A tryptophan on a helix, with glutamates nearby, is the most distinctive residue of the site considered here. The target is a thioredoxin family protein from Clostridia, possibly a single domain of it, and the binder is a nanobody. Every structure and every effect on binding described here is computed, not measured.

The target sequence is MKGENEKLNLEETMKVKVTIVTLKEPCSACLILNNLVKEIMAKLQNEFNNLDIQYLELSSLAKVHEIEGLEVEKFPAIIVNDEQVTAGELPDINYLISAIEWGSERHE

The starting nanobody is EVKLVESGGGLVQPGGSLRLSCAASGSTFFIIRMGWYRQTPGKQRDLVADIYSIGKAKYGDSVKGRFTISRDNTKNTVYLQMNSLKPEDTAVYYCYGRPHGRPAYWGQGTQVTVSS

The predicted pose of the binder on its target:
């Protein structure tokens, strides 16, 4: 009979960090995208209890190198753990969910 | 409602290769996770490989380096390239697919036999 610790480890849900990067002075189309992204993340936070959502607002591009996982400098940008999912457009919701589900599982 | 159809099984010599395919039909739901389990008589199903729509994949220890999973998201189809086949790979291979927030769907299985 397998021990309970092995079963619990296989089913343990990992925390997933989602970082949303926006510009302090975005264009008008970017403002609309920023608001839509906030609405999407609010809905996802209701579906997943393991999300750590961080909003980062850049006043300049000088500090972009400090943001782990930001590869394409188009905003709003969404980074799941340390992998960028979108850049400067509305996310594909199924792709975003897939990234969150992957990050929620333990990988060796 | 959702039907998973496996193909590509059969008889092959040790050291040979097979390519399994599994297509989801009859569904409008996006399938986040697709993959393969295998089963020998009297044993539980074991994970062979699975893959998320983002392209991240996971493999069972006994198949790492020999099997490659891939998927075509536009066709809801998953593929399993099996190289360097061994007699212990003989099993019924079951395709599965899991949409977000729903139970997994399973195929009927396809037999893979590795024998001289």
């Amino acid at each position: 009979m397998k021990g309970e610790n092995e079963k619990l480890n296989l089913e343990e849900t990992m925390k997933v960090k989602v970082t949303i990067v926006t510009l302090k002075e975005p264009c008008s189309a970017c403002l609309i995208l920023n608001n839509l992204v906030k609405e999407i993340m609010a809905k996802l936070q209701n579906e997943f209890n393991n999300l750590d959502i961080q909003y980062l607002e850049l006043s300049s591009l000088a500090k972009v190198h400090e943001i782990e996982g930001l590869e394409v400098e188009k905003f709003p940008a969404i980074i799941v753990n340390d992998e960028q999912v979108t850049a400067g457009e509305l996310p594909d919701i199924n792709y975003l969910i897939s990234a969150i589900e992957w990050g929620s599982e333990r990988h060796e | 409602e959702v039907k998973l159809v496996e193909s590509g099984g059969g008889l092959v010599q040790p050291g040979g290769s097979l390519r399994l395919s599994c297509a989801a039909s009859g569904s409008t739901f996006f399938i986040i996770r697709m993959g393969w389990y295998r089963q020998t008589p009297g044993k539980q199903r074991d994970l062979v490989a699975d893959i998320y729509s983002i392209g991240k994949a996971k493999y069972g220890d006994s198949v790492k380096g020999r099997f490659t999973i891939s998927r075509d998201n536009t066709k809801n189809t998953v593929y399993l390239q099996m190289n360097s086949l061994k007699p212990e790979d003989t099993a019924v291979y079951y395709c599965y697919g899991r949409p977000h927030g729903r139970p997994a769907y399973w195929g009927q299985g396809t037999q893979v036999t590795v024998s001289s």

Residues are numbered sequentially along each chain, not by an antibody scheme. Each trial alters the nanobody and is compared with the parent, the best design so far.

The first trial is F29S, at a CDR1 phenylalanine with no lasting target contact. Does it make a better or a worse binder? Neither; predicted binding stays comparable. Serine makes no lasting contact either, so the ring seems dispensable. The starting design remains the parent until a variant improves on it.

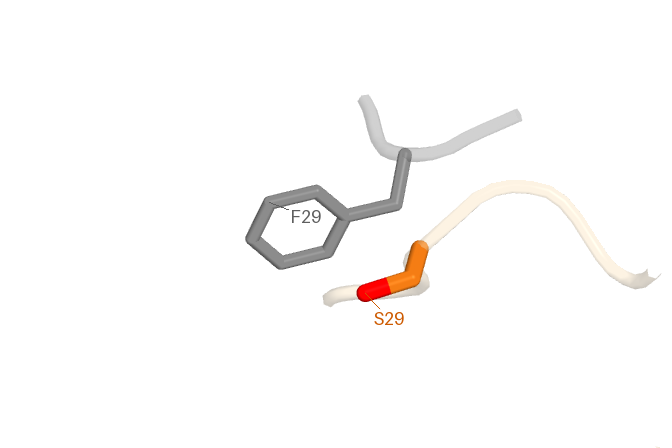
F29S has no target residue close enough to draw; in the close-ups, old side chains are gray, new ones orange and target residues blue. Throughout, dashed lines are the polar contacts of just the one model drawn; the description keeps to bonds found in a majority of the models.

Ala57 in CDR2 only grazes target Trp102. What verdict would you give A57F? Neutral; computed binding is flat. The pose shifts and binder Ile32 gains contact with target Ile97, but the new ring still only brushes Trp102, apparently adding little useful surface.

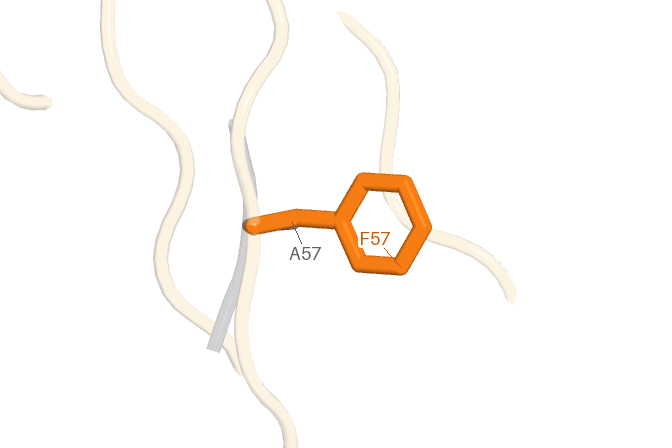
A57F is shown with no target residue near enough to draw.

Lys56 in CDR2 forms a salt bridge with target Glu83 and lies against Trp102, while binder Gly101 in CDR3 skims target Glu101. Does pairing K56P with G101R strengthen binding? No, predicted binding gets much weaker, and no reliable pose emerges. Proline removes a charge and constrains the backbone, while arginine adds bulk; either could be responsible.

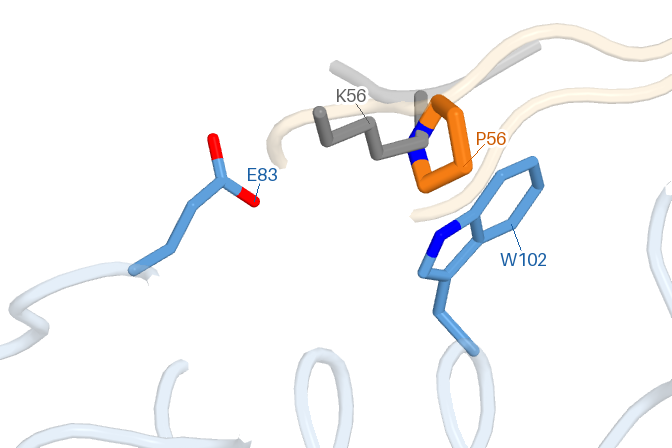
K56P is shown with target Glu83 and Trp102.

Ile32 in CDR1 rests on target Asn94 and Ser98. Ile54 in CDR2 nestles among target Tyr95, Ser98, Ala99 and Trp102, its backbone hydrogen-bonded to Ser98. Do I32N and I54W together make a better or a worse binder? A far worse one, by prediction, with no dependable pose. Tryptophan may overfill its niche, though this trial cannot separate the substitutions.

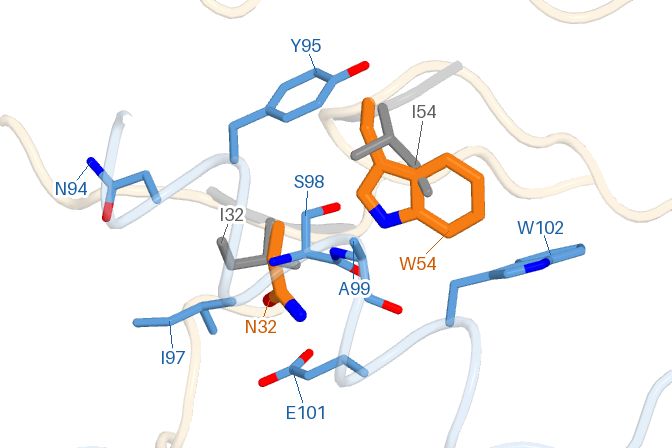
I32N and I54W are shown with target Asn94, Tyr95, Ser98, Ala99 and Trp102.

Tyr52 in CDR2 lies against target Glu101 and Trp102 and hydrogen-bonds to Glu105. How would you judge Y52R? Strongly unfavourable; predicted binding drops sharply and the pose becomes uncertain. Arginine might seem suited to the glutamates, but its flexible chain probably cannot replace a broad ring holding a hydroxyl in place.

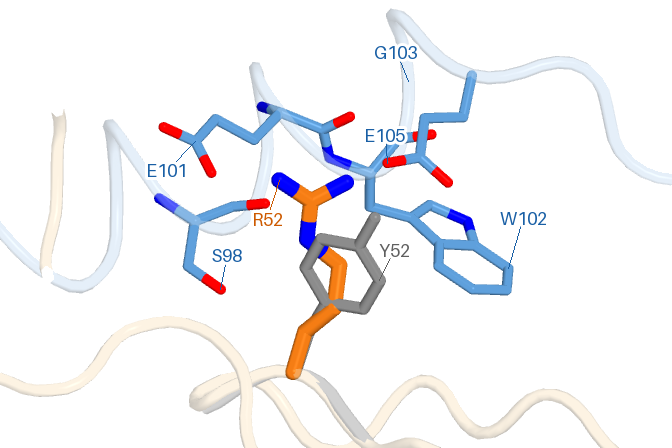
Y52R is shown with target Glu101, Trp102 and Glu105.

Back at Ile54, between target Tyr95, Ser98, Ala99 and Trp102, does I54F strengthen binding? No, modelled binding gets weaker, without a trustworthy pose. Phenylalanine is hydrophobic too, so the likely difficulty is shape, with a rigid ring replacing a compact, branched chain.

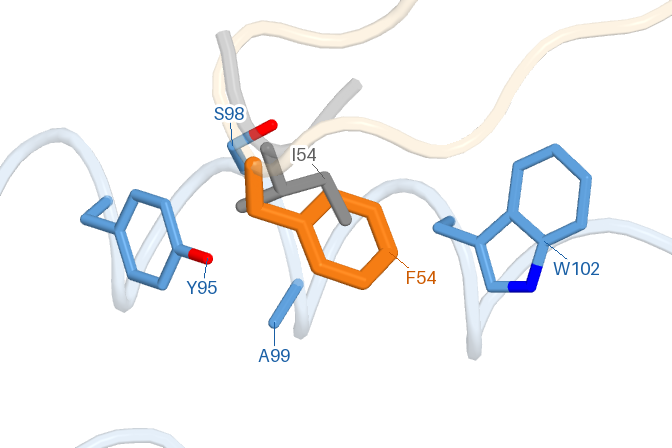
I54F is shown with target Tyr95, Ser98, Ala99 and Trp102.

Now I32N comes alone, replacing the isoleucine that touches target Asn94 and Ser98. Is the binder better or worse? Neither; it is predicted to be comparable. The pose shifts and the asparagine hydrogen-bonds to target Glu101, perhaps offsetting lost packing. This points to I54W as the main liability in the earlier pair.

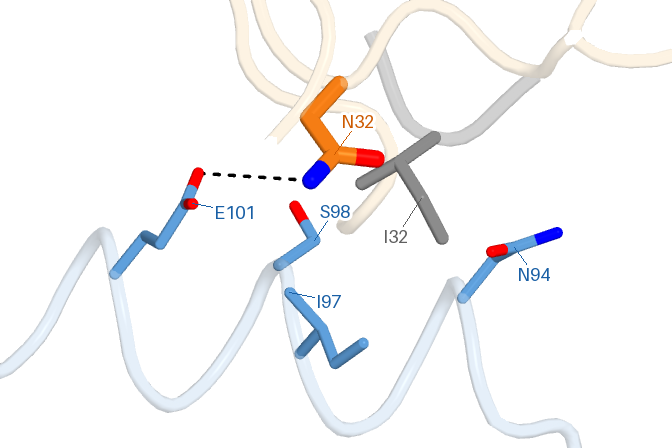
I32N is shown with target Asn94, Ile97, Ser98 and Glu101.

Binder Gly101 makes only glancing contact with target Glu101. What is your verdict on G101D? Neutral; predicted binding holds level. The pose shifts and the aspartate has no persistent target contact, which may spare it repulsion from the glutamate.

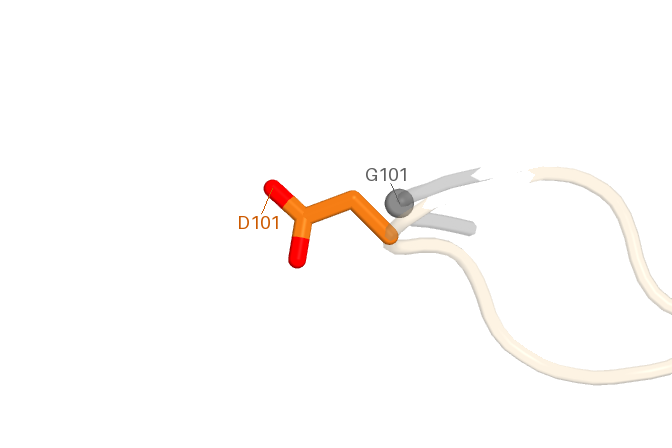
G101D is shown with no target residue within drawing range.

His100 in CDR3 hydrogen-bonds to target Glu47 and Glu101 and packs against Phe48, Ile97 and Glu101. Does H100F strengthen binding? No, computed binding weakens, and no pose is convincing. Phenylalanine keeps a ring but lacks the nitrogens that the glutamates probably need as partners.

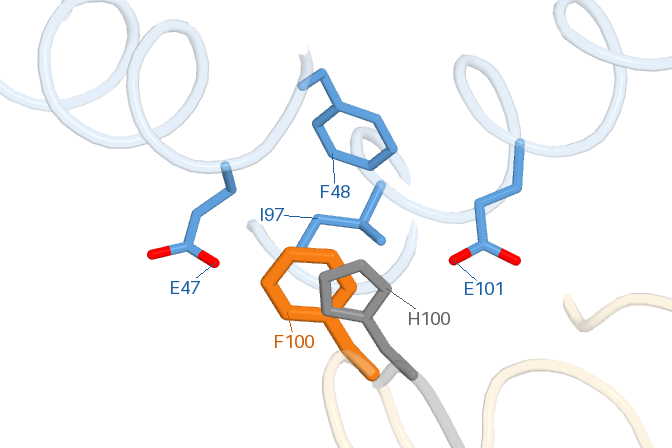
H100F is shown with target Glu47, Phe48, Ile97 and Glu101.

Arg33 in CDR1 forms a salt bridge with target Glu105, whereas binder Arg98 in CDR3 has no regular contact. Does R33Y with R98S give a better or a worse binder? Neither; the prediction is about the same. In a shifted pose, Tyr33 meets target Lys2, binder Ile32 reaches target Ile97, and the new serine stays unengaged. The bridge appears expendable, although the substitutions could mask each other.

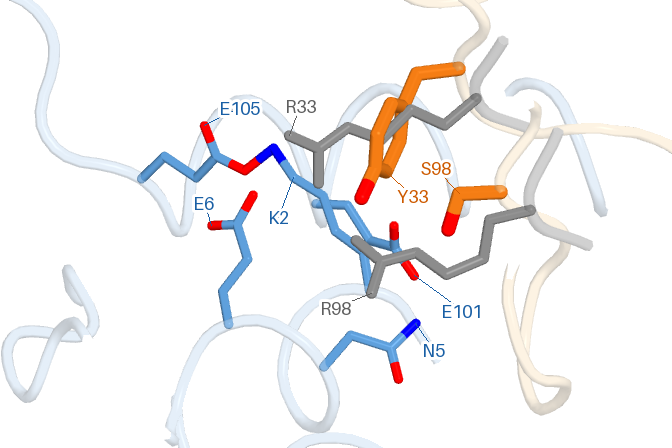
R33Y and R98S are shown with target Lys2, Glu101 and Glu105.

Lys56 pairs with target Glu83 while leaning on Trp102. What verdict does K56L deserve? Very unfavourable; expected binding falls steeply, and the pose is unresolved. Leucine offers hydrocarbon but no charge. Proline lacks that charge too, suggesting that the salt bridge matters.

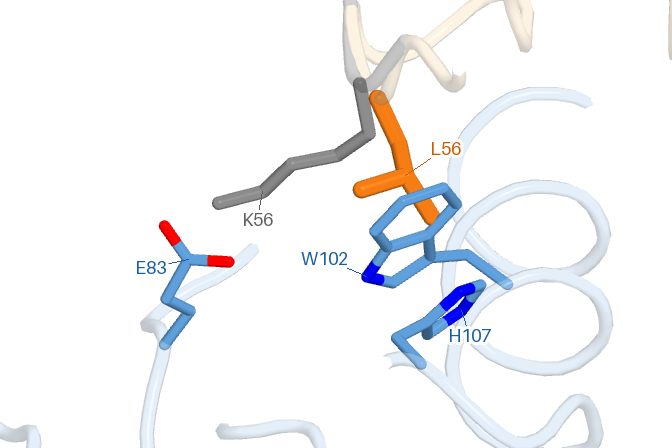
K56L is shown with target Glu83, Trp102 and His107.

Does I54T, in the niche formed by target Tyr95, Ser98, Ala99 and Trp102, strengthen binding? No, predicted binding is much weaker, with no secure pose. Threonine keeps isoleucine's branching but is smaller and polar. Taken with the aromatic variants, this suggests a need for both hydrophobicity and a close fit.

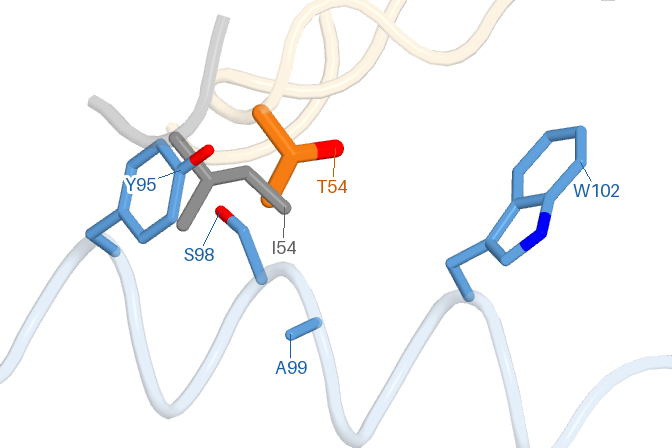
I54T is shown with target Tyr95, Ser98, Ala99 and Trp102.

Ile32 still sits against target Asn94 and Ser98. Does I32P make the binder better or worse? Worse, in the prediction, and its placement is uncertain. Since asparagine is tolerated here, proline's restricted backbone and missing amide hydrogen are plausible causes.

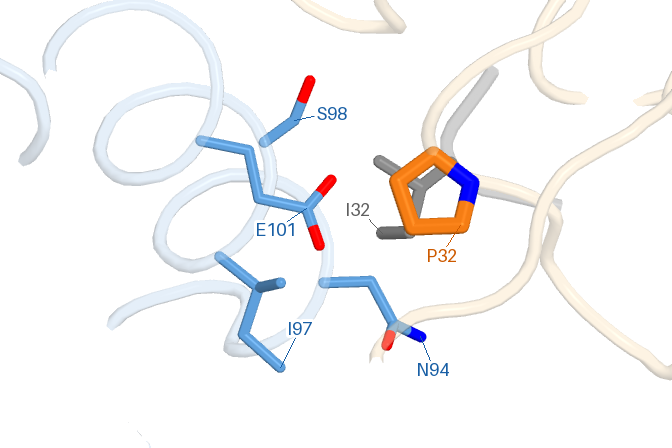
I32P is shown with target Asn94, Ile97, Ser98 and Glu101.

The next trial combines F29S, at the unengaged phenylalanine, with R33V, at the arginine paired with target Glu105. What is your verdict? Favourable; predicted binding goes up, and this variant becomes the parent. Neither new residue holds a contact, but binder Arg98 gains a salt bridge with target Glu101. F29S alone is neutral, so R33V is the likelier cause, perhaps by freeing Arg98 from a neighbouring positive charge.

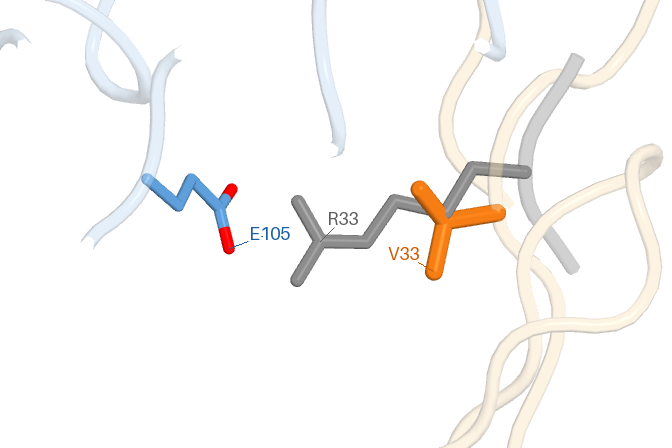
R33V is shown with target Glu105.

In this parent, Ile32 touches target Ile97 and Ser98, and Tyr52 keeps its contacts with target Glu101, Trp102 and Glu105. Does I32P with Y52H strengthen binding? No, modelled binding is far weaker, with no credible pose. Proline has already proved unfavourable, and histidine may fall short of tyrosine's reach, but their shares are unknown.

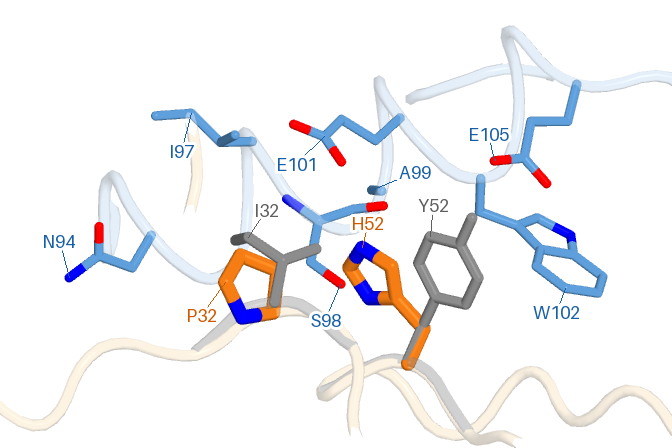
I32P and Y52H are shown with target Ile97, Ser98, Glu101, Trp102 and Glu105.

Y52N alone replaces the tyrosine spanning target Glu101, Trp102 and Glu105. Is the result a better or a worse binder? Much worse, as computed, and the pose is unreliable. Asparagine, like arginine, can donate hydrogen bonds, so polarity without tyrosine's ring and reach seems insufficient.

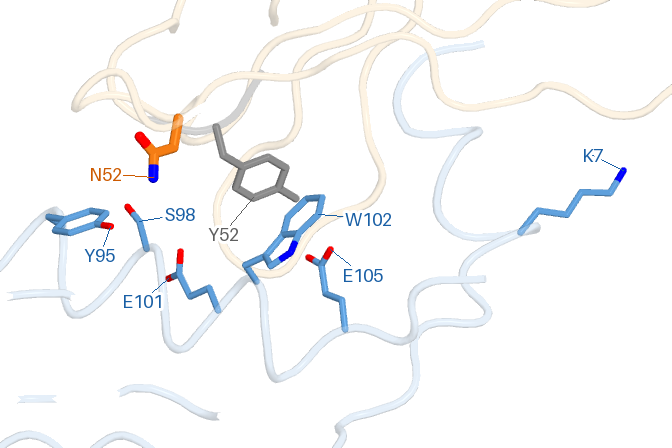
Y52N is shown with target Glu101, Trp102 and Glu105.

Phe30 in CDR1 lies against target Asn94. How would you rate F30Y? Favourable; predicted binding rises, and the substitution joins the parent. Tyrosine touches the same asparagine with no new hydrogen bond evident, so the contacts leave the gain unexplained.

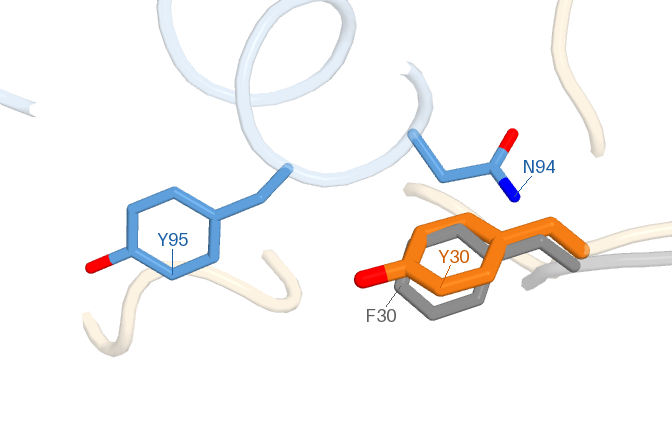
F30Y is shown with target Asn94 and Tyr95.

With Tyr30 now resting on target Asn94, does Y30R strengthen binding? No, computed binding gets much weaker. The pose shifts and arginine scarcely reaches Asn94. Both phenylalanine and tyrosine do better, suggesting that a flat ring helps seat this loop.

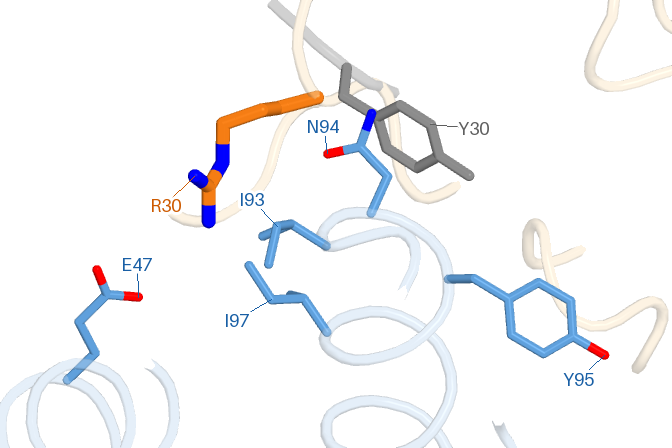
Y30R is shown with target Glu47, Asn94, Tyr95 and Ile97.

Ser53 in CDR2 hydrogen-bonds to target Ser98 through both side chain and backbone. Does S53Q make a better or a worse binder? A better one, by prediction, and it becomes the parent. Glutamine keeps the backbone bond and gives up the side-chain one, instead packing against target Tyr95 and hydrogen-bonding to its backbone. Binder Ile32 also gains packing on target Asn94, and His100 on target Glu101. The longer reach probably accounts for the gain.

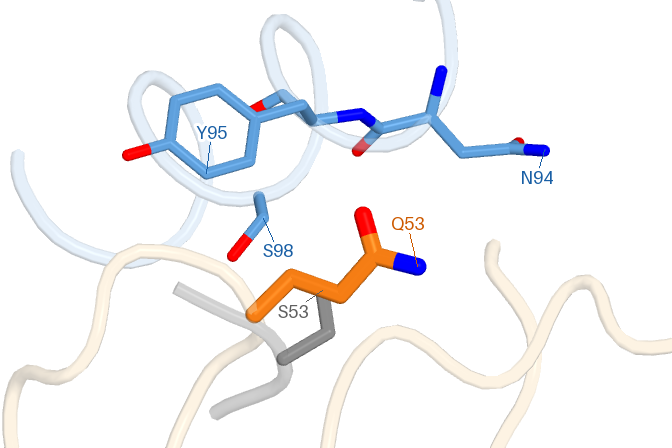
S53Q is shown with target Asn94, Tyr95 and Ser98.

The best design overall carries F29S, F30Y, R33V and S53Q. It is predicted to bind far better than the starting nanobody, with a confidently modelled interface.

Its sequence is EVKLVESGGGLVQPGGSLRLSCAASGSTSYIIVMGWYRQTPGKQRDLVADIYQIGKAKYGDSVKGRFTISRDNTKNTVYLQMNSLKPEDTAVYYCYGRPHGRPAYWGQGTQVTVSS

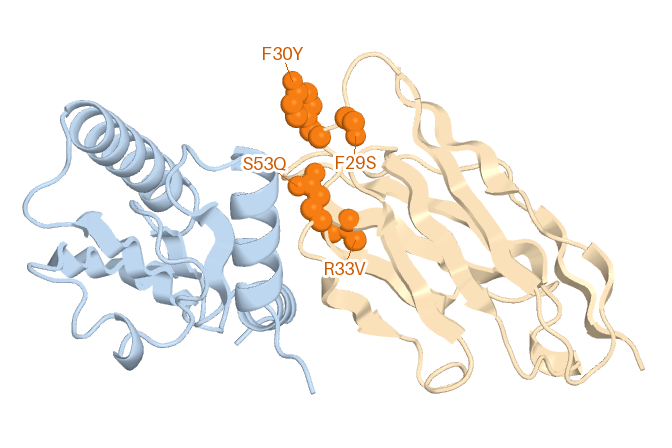
The final complex shows the target in pale blue and the binder in pale orange, with side chains that differ from the start as orange spheres.

The predictions favour a binder whose CDR2 grips the target helix around Trp102. That means a compact, hydrophobic isoleucine at binder position 54, tyrosine at 52 to cover Trp102 and reach Glu105, lysine at 56 for Glu83, and glutamine at 53 to reach Tyr95. Binder Lys58, never varied, also touches target Trp102 and pairs with Glu105 in the final model. In CDR3, the models favour histidine at 100 between target Glu47 and Glu101, with binder Arg98 also engaging Glu101. In CDR1, they prefer an aromatic ring at 30, tyrosine above phenylalanine, and apparently valine over arginine at 33.

Binder positions 29, 57 and 101 tolerate the single substitutions tried, and 32 accepts asparagine. The predictions argue against proline at 32, arginine at 30, aromatic bulk or a small polar residue at 54, and giving up the tyrosine ring at 52, the positive charge at 56 or the hydrogen-bonding ring at 100.